# Swapping side chains on a minibinder for a death-on-curing toxin

The target is a death-on-curing family toxin from a type II toxin-antitoxin system of Pseudomonadota.

Target sequence: MARLRNLAAHAKPDIADLAAAYAFGLARHHGFNDGNKRTAWVIARLFLSNNSYRLNANPIDAVKTMEALASGAIEEKELGQWFRNRLLKV

Starting binder, 92 residues: NEEEAKKFFPAEPPPKEDLKILKKGIKKIAKKVGVKNYKEILKSPNAEEILKKYMKKKLAKSGGASAKKIFILFPLLIPMIKLAKKIIRQQQ

The target's site is mostly helical, with nonpolar patches around Y22, W41, L46 and P59 alongside polar H30, R38 and R45. The binder meets it with helices 1, 2 and 5 and the loop after helix 1.

All structures and outcomes here are computed predictions, not measurements. Each round modifies the running best, initially the starting binder, and is compared with it.

## Round 1: A to L at position 11

Binder loop residue A11 grazes target R45, L55 and A57. Does leucine help or hurt predicted binding?

Result: Neither. L11 rests against target W41, A57 and P59, but the added contact brings no clear gain, and the swap is set aside.

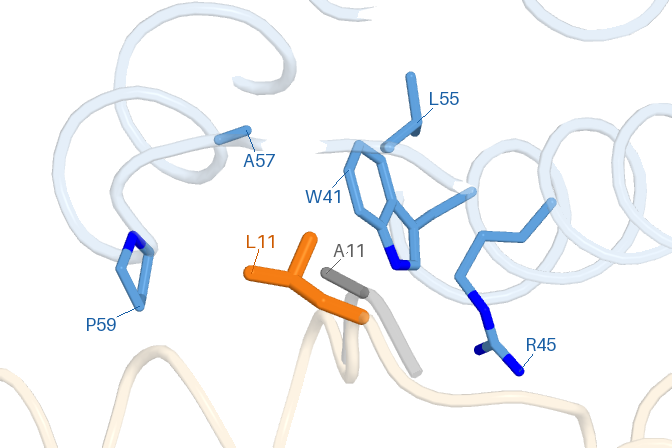
A to L at position 11, with the old side chain gray, the new one orange, and target W41, A57 and P59 blue. These views use one predicted model apiece and draw its polar contacts as dashes; the discussion ignores those that don't recur across predictions.

## Round 2: I to L at position 72, K to F at position 86

In binder helix 5, I72 touches target M1 and H29, while K86 hydrogen-bonds to target N50's backbone. What word describes this pair's predicted effect?

Result: Decline. No reliable pose emerges, and both swaps are dropped. Phenylalanine cannot make lysine's hydrogen bond, but either change could be responsible.

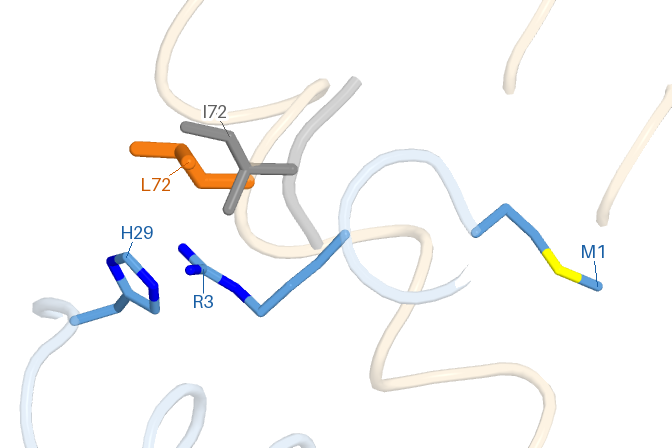
I to L at position 72, with target M1, R3 and H29.

## Round 3: L to M at position 83

L83, in binder helix 5, lies against target L46 and N50. How does methionine affect the modelled bound state?

Result: It is essentially unaltered. M83 meets target L46 and F47, suggesting that either nonpolar side chain fits. L83 stays.

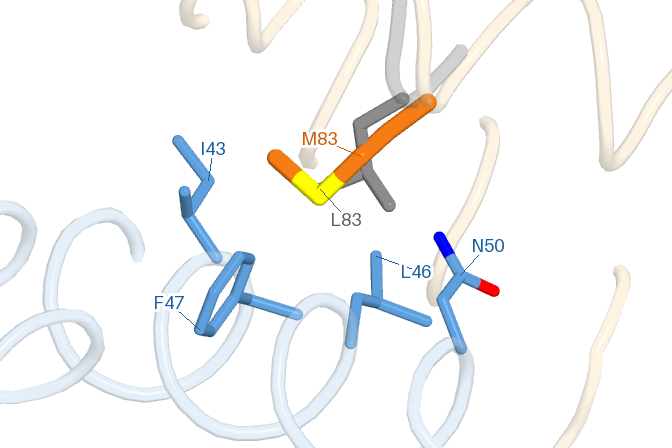
L to M at position 83, with target L46, F47 and N50.

## Round 4: E to K at position 2

E2, in binder helix 1, touches target I60. Does reversing its charge help or hurt predicted binding?

Result: Neither. K2 also touches I60, a nonpolar contact that probably depends little on charge. E2 stays.

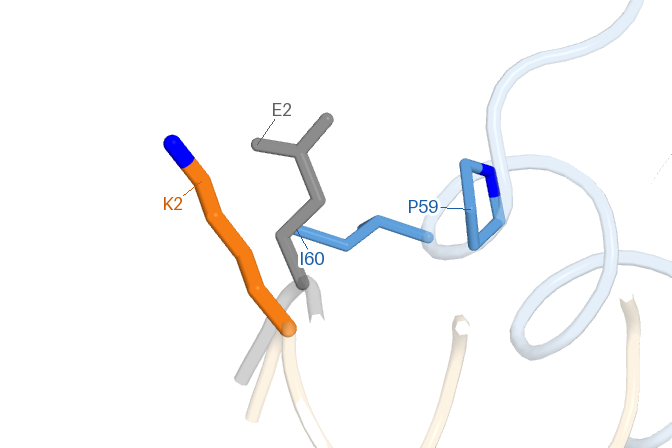
E to K at position 2, with target P59 and I60.

## Round 5: G to D at position 25

G25, in binder helix 2, just brushes target T39. What is predicted for aspartate?

Result: Decline, and a large one. No dependable pose is found, so glycine remains. There may be too little room here for a side chain, especially a charged one.

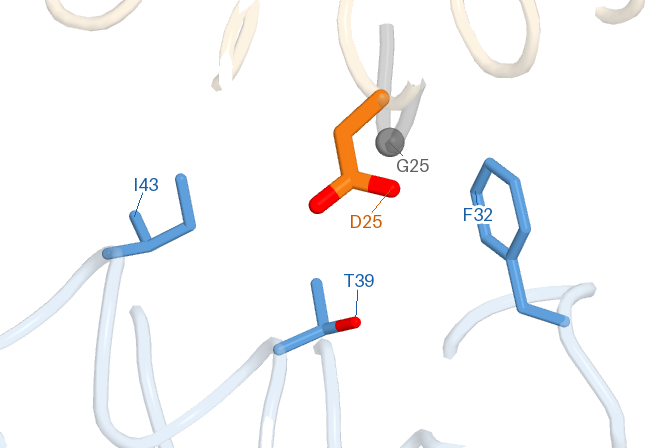
G to D at position 25, with target F32, T39 and I43.

## Round 6: A to F at position 5, G to H at position 25

A5, in binder helix 1, sits against target P59 and I60, and binder G25 borders target T39. How do bulkier residues affect the modelled bound state?

Result: It is destabilised, with no trustworthy pose, and neither swap is kept. Crowding at position 25 would fit round 5, though F5 may also contribute.

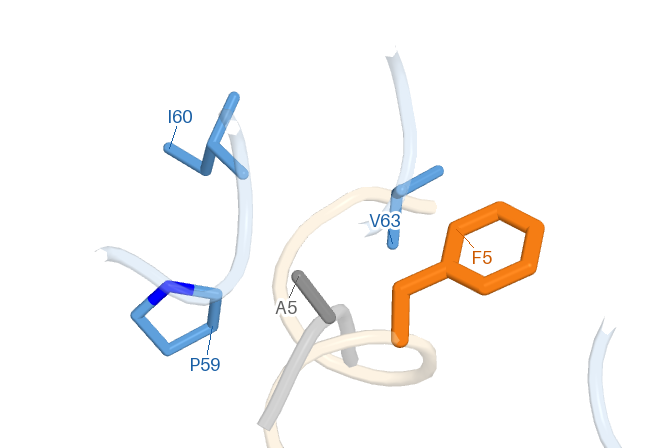
A to F at position 5, with target P59, I60 and V63.

## Round 7: F to Y at position 9

Binder loop residue F9 nestles among target K37, W41, A62, V63 and M66, its backbone hydrogen-bonding to W41. Does tyrosine help or hurt predicted binding?

Result: Neither. Y9 makes no lasting target contact, so the contacts do not explain the tie. F9 stays.

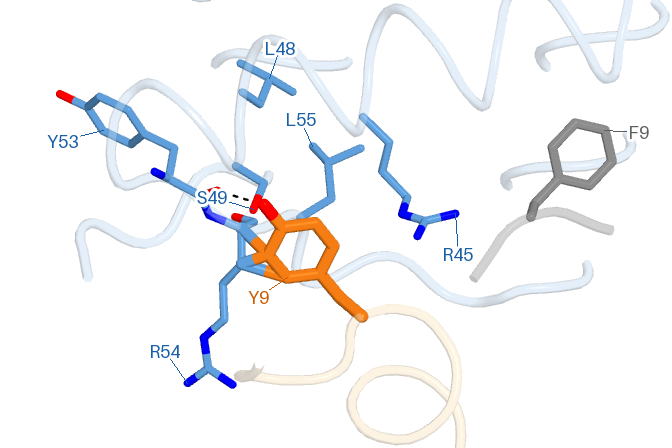
F to Y at position 9, the old binder overlaid on the new pose, with target R45, Y53 and R54.

## Round 8: A to L at position 11, I to T at position 29

Binder A11 skims target R45, L55 and A57, while I29, in helix 2, hardly reaches target L26 and H30. Which word sums up the pair's predicted effect?

Result: Improvement. Both swaps enter the running best. L11 touches target W41 and P59, T29 hydrogen-bonds to target H30, and binder K32 gains a hydrogen bond to target H29's backbone. Since L11 alone is neutral, threonine's hydroxyl probably matters, alone or together with the leucine.

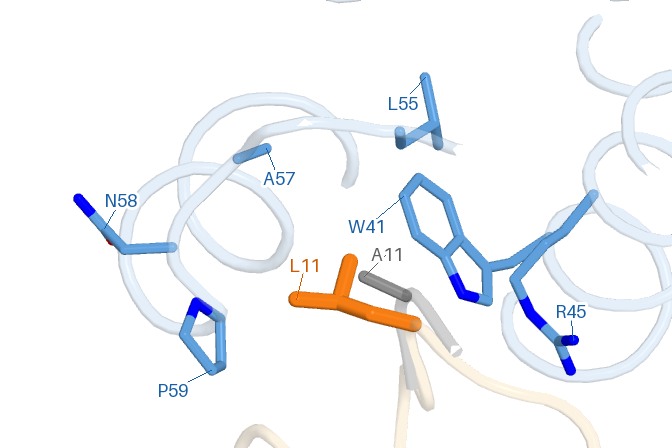
A to L at position 11, with target W41, R45 and P59.

## Round 9: D to T at position 18, L to E at position 76

D18, in binder helix 2, forms a salt bridge with target R45 and touches V42 and L46. Binder L76, in helix 5, covers target Y22, G25 and L26. What happens to the modelled bound state?

Result: It is strongly destabilised, without a reliable pose, and both swaps are discarded. Losing the salt bridge and burying a charge are both plausible causes.

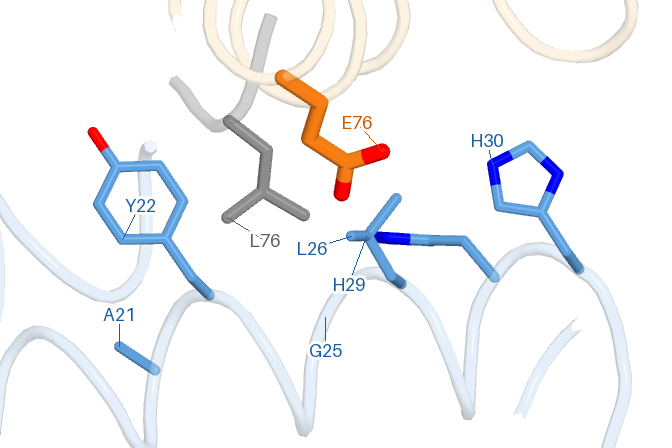
L to E at position 76, with target Y22, G25 and L26.

## Round 10: K to R at position 86

Binder K86 now simply leans on target N50. Does arginine help or hurt predicted binding?

Result: Neither. R86 keeps that contact, probably because it is similarly long and positive. K86 stays.

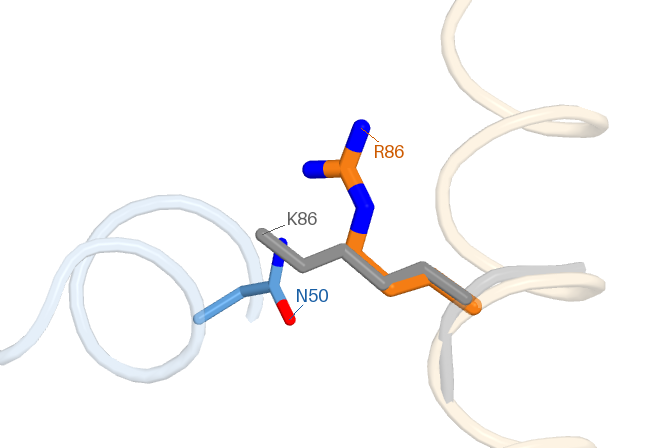
K to R at position 86, with target N50.

## Round 11: E to W at position 12

Binder loop residue E12 forms a salt bridge with target R54. What effect is predicted for tryptophan?

Result: None. The pose shifts, W12 meets target S49 and N50, and binder helix 1 loses contacts. Gains and losses may cancel. E12 remains.

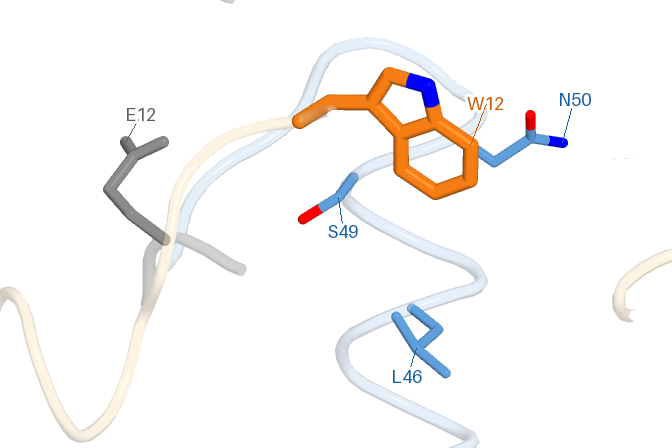
E to W at position 12, the old binder overlaid on the new pose, with target L46, S49 and N50.

## Round 12: P to L at position 79

P79, in binder helix 5, touches target Y22. How does leucine affect the modelled bound state?

Result: It is greatly stabilised, and L79 joins the running best. It reaches target F47 as well as Y22. Leucine likely fills this aromatic patch better and, unlike proline, can donate a backbone hydrogen bond within the helix.

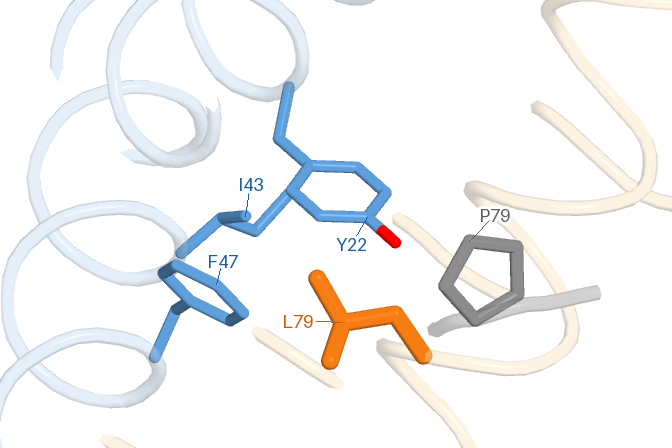
P to L at position 79, with target Y22, I43 and F47.

## Round 13: L to T at position 11

Binder L11 now rests on target W41 and A57. Does threonine help or hurt predicted binding?

Result: Neither. T11 only grazes target W41, R45, L55 and A57, again suggesting that side-chain packing here adds little. L11 stays.

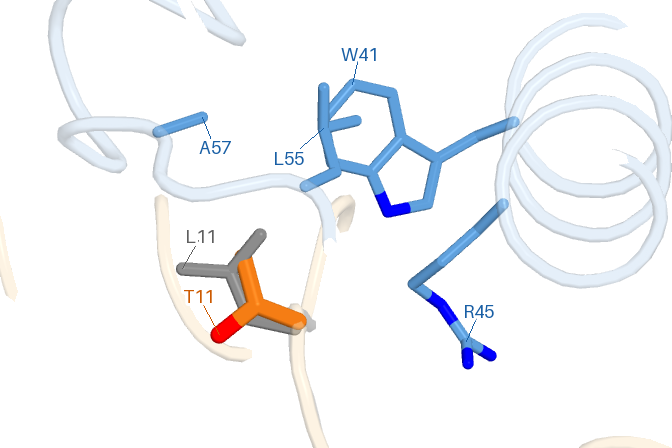
L to T at position 11, with target W41, R45, L55 and A57.

## Round 14: F to K at position 8

F8, in binder helix 1, lies against target D34 and R38. Which word captures the prediction for lysine?

Result: Improvement. K8 is carried forward, although it scarcely reaches target R38. Binder L11 gains a backbone hydrogen bond to target R45, so removing the ring from this charged patch may let the loop settle.

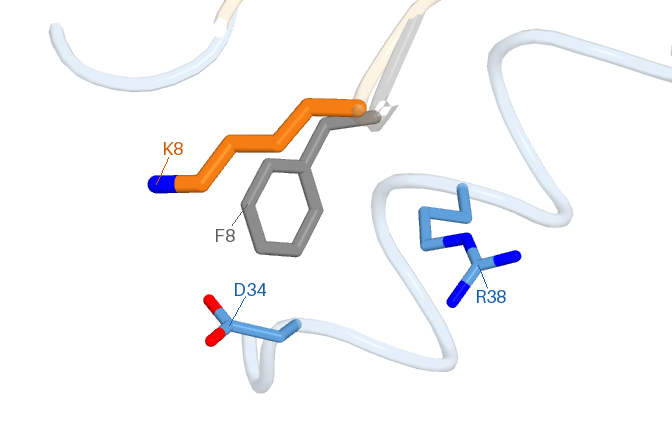
F to K at position 8, with target D34 and R38.

## Round 15: K to R at position 8

Binder K8 has only glancing contact with target R38. What does arginine do to the modelled bound state?

Result: It leaves it about the same. R8 forms salt bridges with target D34 and E67, but repulsion from nearby target K37 and R38 may offset them. K8 stays.

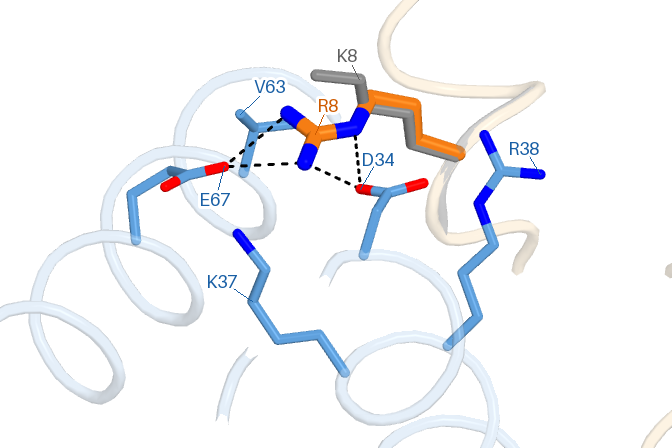
K to R at position 8, with target D34, K37, R38 and E67.

## Round 16: D to L at position 18, K to Y at position 32

In binder helix 2, D18 pairs with target R45, while K32 touches target H30 and hydrogen-bonds to H29's backbone. What is predicted?

Result: Decline, a steep one, and neither swap is kept. L18 only brushes target V42 and L46, and Y32 rests on target H29. The pose shifts, and the binder loop loses backbone hydrogen bonds to target W41 and R45. Losing either original polar link could be the cause.

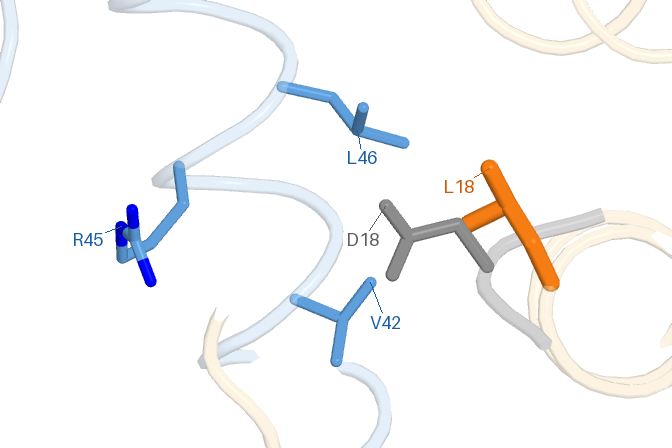
D to L at position 18, with target V42, R45 and L46.

## The overall best

The design from round 14 is predicted to bind far better than the start. It carries F to K at position 8, A to L at position 11, I to T at position 29 and P to L at position 79.

Final sequence: NEEEAKKKFPLEPPPKEDLKILKKGIKKTAKKVGVKNYKEILKSPNAEEILKKYMKKKLAKSGGASAKKIFILFPLLILMIKLAKKIIRQQQ

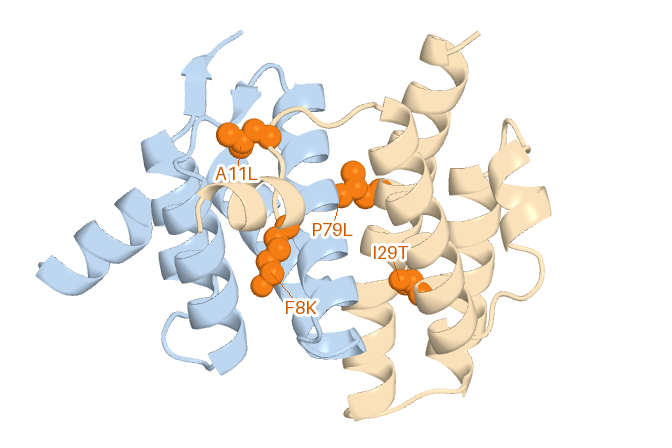
The final complex, target pale blue and binder pale orange, with side chains that differ from the start as orange spheres.

## What this target wants

The predictions favor a nonpolar face on binder helix 5: L76, M80, leucine or methionine at 83, and especially L79 against target Y22 and F47. On binder helix 2, they favor polar partners, with D18 for target R45, and T29 and K32 around target H29 and H30. In the final model, the backbone of binder positions 9 to 11 holds target W41 and R45, while side chains at 2, 11 and 12 tolerate change. Position 8 does better with lysine or arginine than phenylalanine.

The predictions disfavor proline at binder position 79 and aspartate, perhaps any bulk, at 25. Removing D18 or putting a charge at 76 also looks risky, though that evidence comes only from paired swaps.